The target is cytochrome c-554(547) from Halothiobacillus neapolitanus.

Target sequence: AGDAAAGKTLYDASCASCHGMQAQGQGMFPKLAGLTSERIKTTLVAFKSGDTATLKKEGLGGPMSAIMAPNAAGLSEQDMDNLSAYIATLK

Starting binder sequence: SDEEVEELIEEIGWLFADVFKEIHKNPGDKRRRRILMSFIRKLNKKVDELRKAKSKRERRKILKEARRLLRKLRRLVRKFKQ

Computed backbone of the complex, before any changes:
């Protein structure tokens, strides 16, 4: 299970500059607020693993996957669980 | 034109991919990260401005500025790949 408090810390440090402080999206970077924990986790795993089939199915086959892959590469399973738990609290 | 805007946005997207690749190659280089992130924020703001542009004249002005930033960032990324 994810630790939303740890997720917030990591999100603010590593994700917010692109996706916004409330995950509302900005410019090239899509809104994450409103997505389920499961959807967020599945997508992060796919970015990290290079699962292009899953990413294409989710509409993320273009430059978005290339942008996110290096950002996801350094994330542990616990990091991804924590981020998913936190982002799922945002609306 | 709308095609011109979409072509630029896609070009920005692929450049952003190169930027994040460079940032993560050298995670201890916080100065490089700060400089690159500054350009990402500026270009990202231009994307938002393009979506909100009211006239063709305003759009053309924003495109010109965005292309200038894009060229500058591309040169920096190329330098950092050395």
């Amino acid at each position: 299970a994810g630790d939303a408090a740890a997720g917030k810390t990591l999100y603010d440090a590593s994700c917010a500059s692109c996706h916004g402080m409330q995950a509302q999206g900005q410019g090239m970077f899509p809104k994450l607020a409103g997505l389920t924990s499961e959807r967020i986790k599945t997508t992060l795993v796919a970015f990290k693993s290079g699962d292009t089939a899953t990413l294409k199915k989710e509409g993320l086959g273009g430059p978005m996957s290339a942008i996110m892959a290096p950002n996801a590469a350094g994330l542990s399973e616990q990091d991804m669980d924590n981020l998913s738990a936190y982002i799922a609290t945002l609306k | 034109s709308d095609e011109e805007v979409e072509e630029l946005i896609e070009e920005i997207g692929w450049l952003f991919a190169d930027v994040f690749k460079e940032i993560h190659k050298n995670p201890g280089d916080k100065r490089r990260r700060r400089i690159l992130m500054s350009f990402i924020r500026k270009l990202n703001k231009k994307v938002d401005e393009l979506r909100k542009a009211k006239s063709k004249r305003e759009r053309r002005k924003i495109l010109k500025e965005a292309r200038r930033l894009l060229r500058k960032l591309r040169r920096l990324v190329r330098k950092f790949k050395q």

All structures and binding effects described here are computed predictions, not measurements.

## Candidate 1

The starting binder, the initial baseline, receives F16I, A17F, M37R and N44S. In helix 1, F16 rests against target M28, F29 and I67, and A17 against target A66 and I67. In helix 2, M37 grazes target S17 and C18, while N44 hydrogen-bonds to the backbone of target Q26 and M28.

Carrying these mutations, the modelled complex appears far less stable than the baseline. No reliable pose emerges, and no single mutation can be blamed.

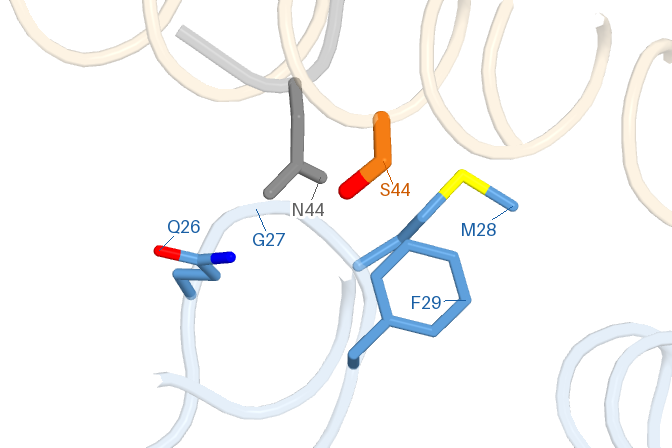
N44S beside target Q26, G27, M28 and F29, with the old side chain gray, the new one orange and target residues blue. These views use one predicted model apiece and draw its polar contacts as dashes; only those that persist from model to model count as bonds in the text.

## Candidate 2

This candidate combines V47I, K52A and K64R. Only V47 has steady contacts, with target G27 and M28.

The predicted affinity roughly equals that of the baseline, which is retained. I47 keeps the same partners, suggesting that this target loop accommodates an extra methyl group. Elsewhere, binder N44 adds packing against target Q26, while helix 1 loses some packing.

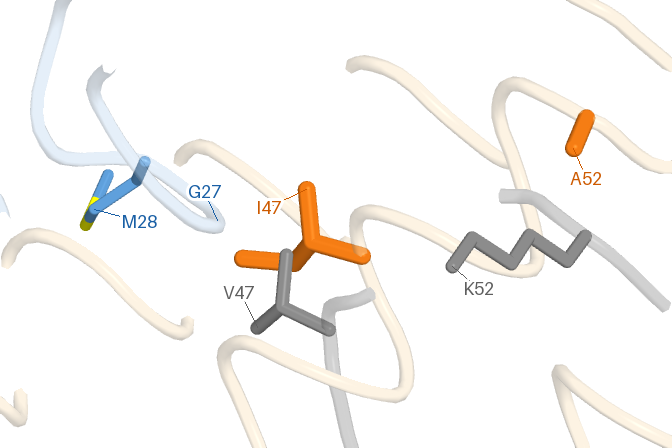
V47I and K52A, with target G27 and M28.

## Candidate 3

V47I returns with F20M and H24F. Binder F20 lies against target C18, F29, I67 and N71; H24 touches target P70 and hydrogen-bonds to target N71.

With these mutations introduced, predicted affinity rises, and all three enter the baseline. M20 contacts only target I67, F24 covers target P70 and N71, and I47 keeps valine's partners. Binder N44 loses its hydrogen bond to target Q26. Phenylalanine against the proline ring may outweigh the lost hydrogen bonding, though its effect is not isolated.

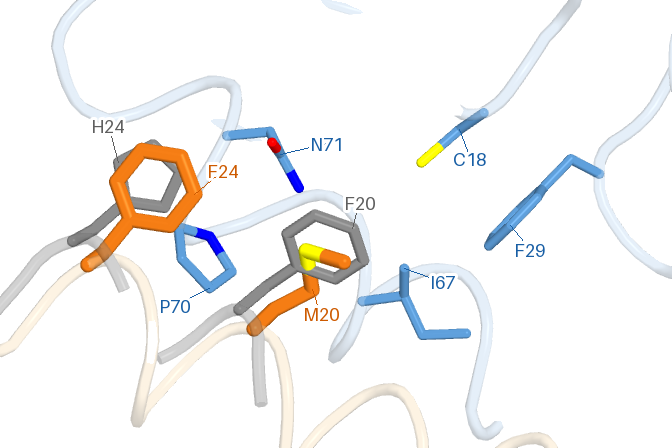
F20M and H24F, with target C18, F29, I67, P70 and N71.

## Candidate 4

The mutations are F16E, F24H, L70M and F80Y. Binder F16 meets target M28, F29 and I67, and F24 meets target P70 and N71. The other two sit in helix 3, off the interface.

The modelled complex appears less stable than the baseline. H24 regains its hydrogen bond, but E16 loses target F29 and M20 loses target I67. A carboxylate probably suits this hydrophobic patch poorly.

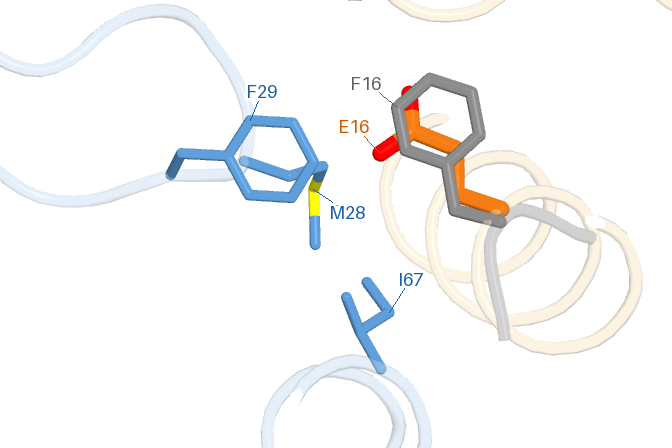
F16E, with target M28, F29 and I67.

## Candidate 5

M20F and F24H restore the starting residues where the binder meets target I67, P70 and N71. E3K and K61R alter positions without steady contacts.

The computed affinity trails that of the baseline. F20 reaches target C18 and I67, while H24 touches only target P70, without a hydrogen bond. Since I47 remains, the result suggests that the M20/F24 pair contributes to the earlier gain.

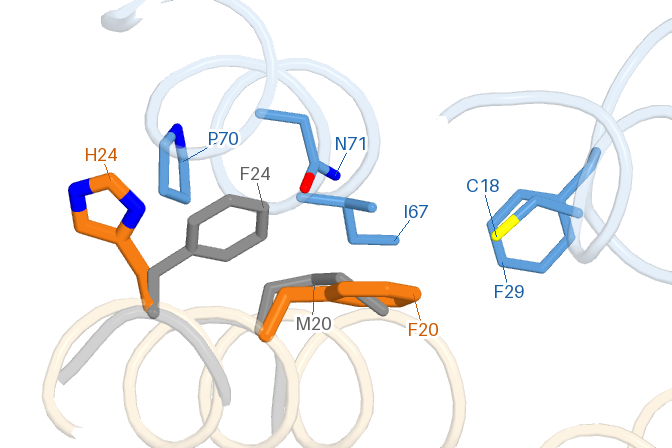
M20F and F24H, with target C18, F29, I67, P70 and N71.

## Candidate 6

M37F and N44D accompany K61R and K79R, both outside the interface. Binder M37 skims target S17 and C18; N44 nestles against the target Q26–F29 loop, hydrogen-bonding to its backbone at M28.

With this set introduced, predicted affinity falls sharply, and the binder's placement becomes uncertain. Aspartate may be unfavorable because it adds charge beside the loop backbone and removes a hydrogen-bond donor; the bulkier F37 could also contribute.

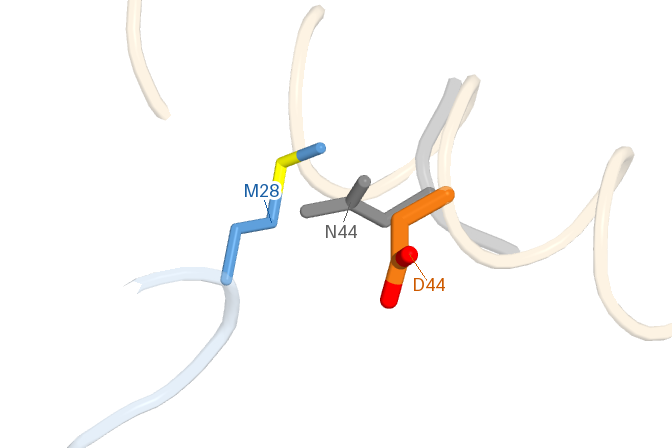
N44D and target M28, with the old binder superposed on the new pose.

## Candidate 7

D2N, K21R, R41Q and K79R all replace binder residues lacking steady target contacts.

Carrying them, the modelled complex appears more stable than the baseline, and all four are kept. Q41 hydrogen-bonds to the backbone of target S17, and R21 lightly brushes target A66 and P70. The glutamine amide's new bond is a plausible source of the gain, although it is not tested alone.

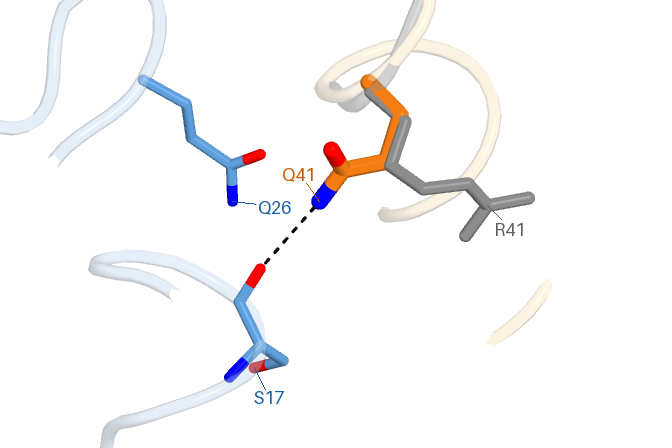
R41Q, with target S17 and Q26.

## Candidate 8

This candidate carries I9L, W14M, R33T and M37D. Binder I9 touches target M28, and W14 spans target G62, P63 and A66. M37 has marginal contact with target S17 and C18, and R33 has no steady partner.

The predicted affinity trails the baseline's by a wide margin, with no dependable pose. Losing the broad indole surface, or placing a charge at position 37, may be responsible.

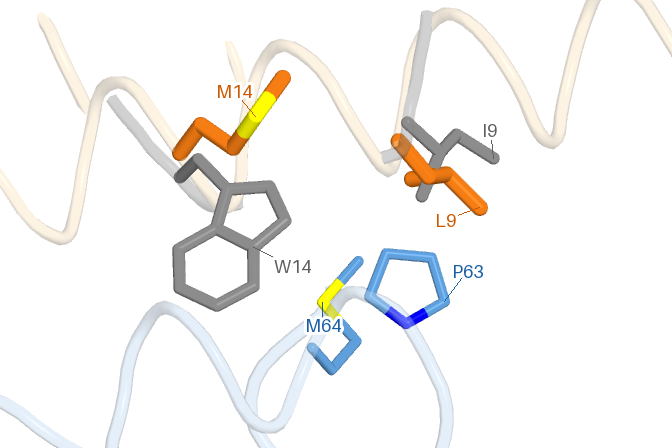
W14M and I9L, with target P63 and M64 and the old binder overlaid on the new pose.

## Candidate 9

N44S reappears with K52A, F80Y and K81A. Only N44 engages the target, along its Q26–F29 loop.

With these mutations introduced, predicted affinity rises, and the candidate becomes the baseline. S44 touches only target Q26 and gives up the backbone hydrogen bond, while binder Q41 gains a bond to target Q26. The smaller serine may make room for that interaction. Candidate 1's loss therefore probably reflects its other mutations or its different background.

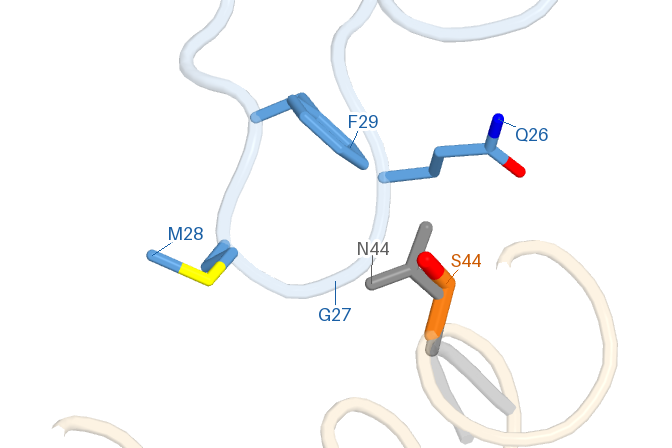
N44S, with target Q26, G27, M28 and F29.

## Candidate 10

The mutations are M20I, Q41T and D48L. Binder M20 leans on target I67, Q41 hydrogen-bonds to target S17 and Q26, and D48 bonds to the backbone of target G27.

The modelled complex appears much less stable than the baseline, and its geometry is unresolved. Threonine may be too short to replace glutamine, and leucine's side chain cannot form hydrogen bonds.

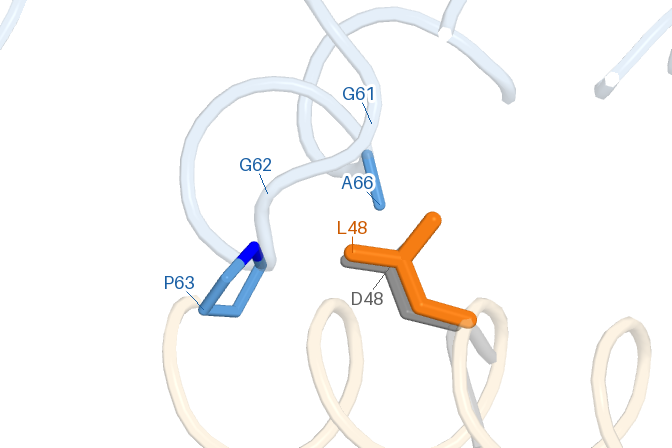
D48L, with target G61, G62, P63 and A66 and the old binder superposed on the new pose.

## Candidate 11

I12F, F24L and D48Q are combined. Binder I12 grazes target M28, F24 covers target P70 and N71, and D48 bonds to target G27.

The computed affinity lies far below the baseline's. Without a reliable pose, contacts cannot explain the loss, though removing the ring at position 24 and lengthening residue 48 are possible causes.

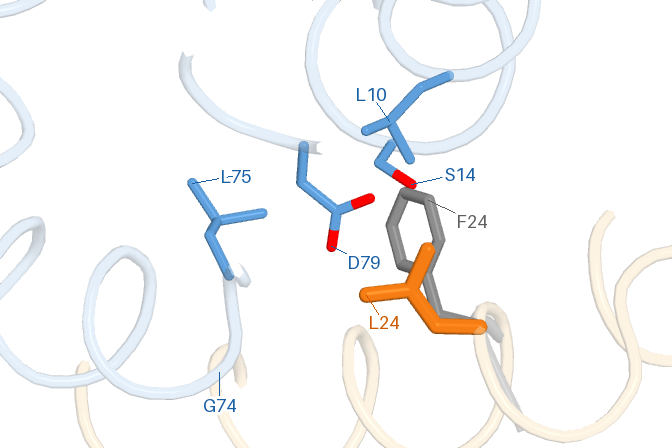
F24L, with target L10, S14, G74, L75 and D79 and the old binder overlaid on the new pose.

## Candidate 12

F16Y and F24H accompany V77L, which lies off the interface. Binder F16 contacts target M28, F29 and I67, and F24 contacts target P70 and N71.

With these introduced, predicted affinity falls steeply. Yet Y16 keeps the same partners, H24 touches target P70 and hydrogen-bonds to target N71, and helix 1 gains packing elsewhere. The contacts do not explain the drop; burying more polar rings may carry a cost.

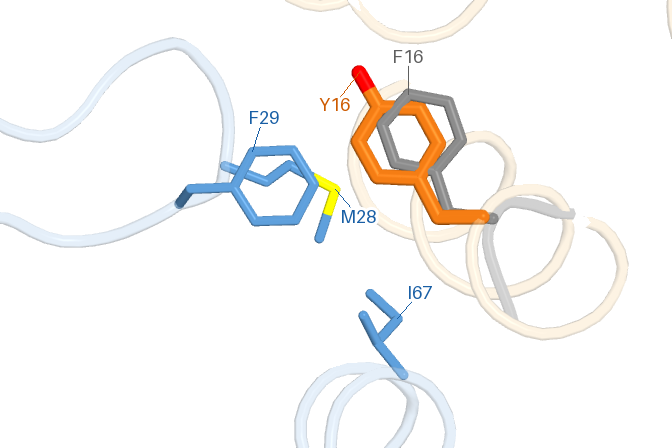
F16Y, with target M28, F29 and I67.

## Candidate 13

This candidate carries F24Y, I47T and R51E. Binder F24 sits on target P70 and N71, I47 meets target G27 and M28, and R51 hydrogen-bonds to the backbone of target G27.

The modelled complex appears far less stable than the baseline, with no well-defined pose. Glutamate cannot replace arginine as a hydrogen-bond donor, and threonine offers less nonpolar surface, so the hold on the loop may suffer.

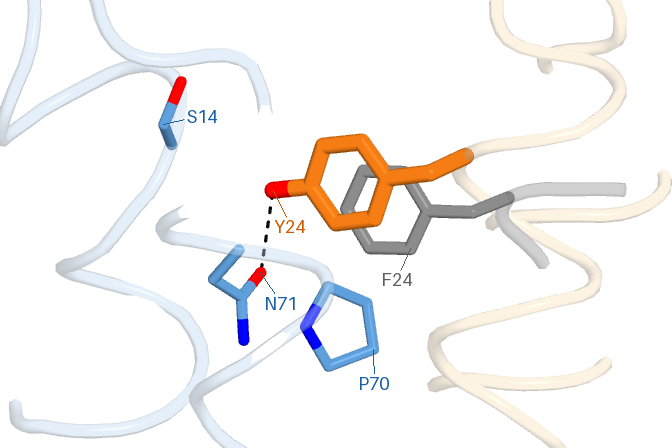
F24Y, with target S14, P70 and N71.

## Candidate 14

The mutations are F24V, M37N, D48Y and R51M. Binder F24 covers target P70 and N71, M37 skims target S17 and C18, and both D48 and R51 bond to target G27.

The predicted affinity trails the baseline's considerably, and the new contacts are uncertain. Removing both polar anchors along with an aromatic ring plausibly weakens both ends of the interface.

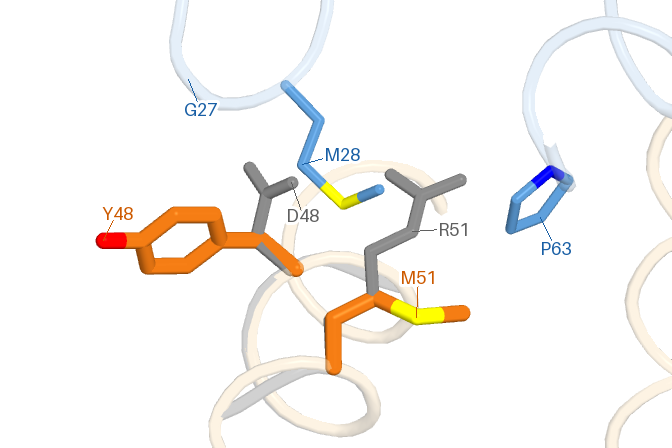
D48Y and R51M, with target G27, M28 and P63 and the old binder superposed on the new pose.

## What the predictions favor

Candidate 9 is the best design overall, with predicted binding far stronger than the starting binder's. It accumulates F20M, H24F and V47I; then D2N, K21R, R41Q and K79R; then N44S, K52A, F80Y and K81A.

Final sequence: SNEEVEELIEEIGWLFADVMREIFKNPGDKRRRRILMSFIQKLSKKIDELRAAKSKRERRKILKEARRLLRKLRRLVRRYAQ

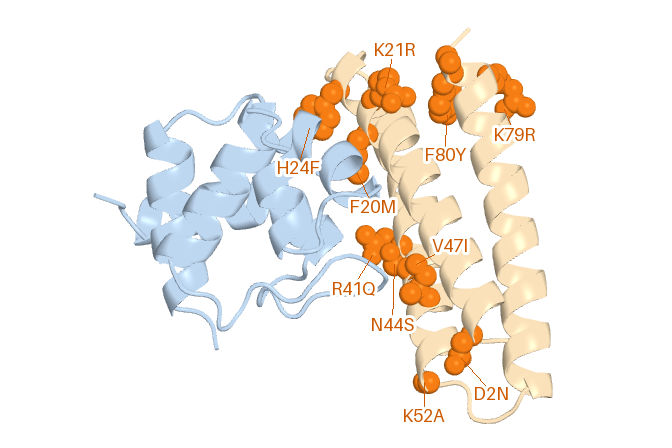
The final complex, with the target pale blue, the binder pale orange and side chains that differ from the start as orange spheres.

On binder helix 1, the predictions favor a nonpolar face: broad W14 against target G62, P63 and A66, aromatic F16 against target M28, F29 and I67, small A17 and flexible M20 beside target I67, and aromatic F24 over target P70 and N71.

On helix 2, they favor hydrophobic I40 and I47 against the target Q26–F29 loop, supported by polar side chains. Q41 hydrogen-bonds to target S17 and Q26, with a small serine nearby at 44, while D48 and R51 bond to the backbone of target G27.

The predictions discourage polar substitutions at binder positions 16 and 24, and removal of the bonds to target G27. Every candidate replacing F16, F24, D48, R51 or even the lightly engaged M37 fares worse, although always alongside other mutations. Additional contacts alone do not ensure stronger predicted binding.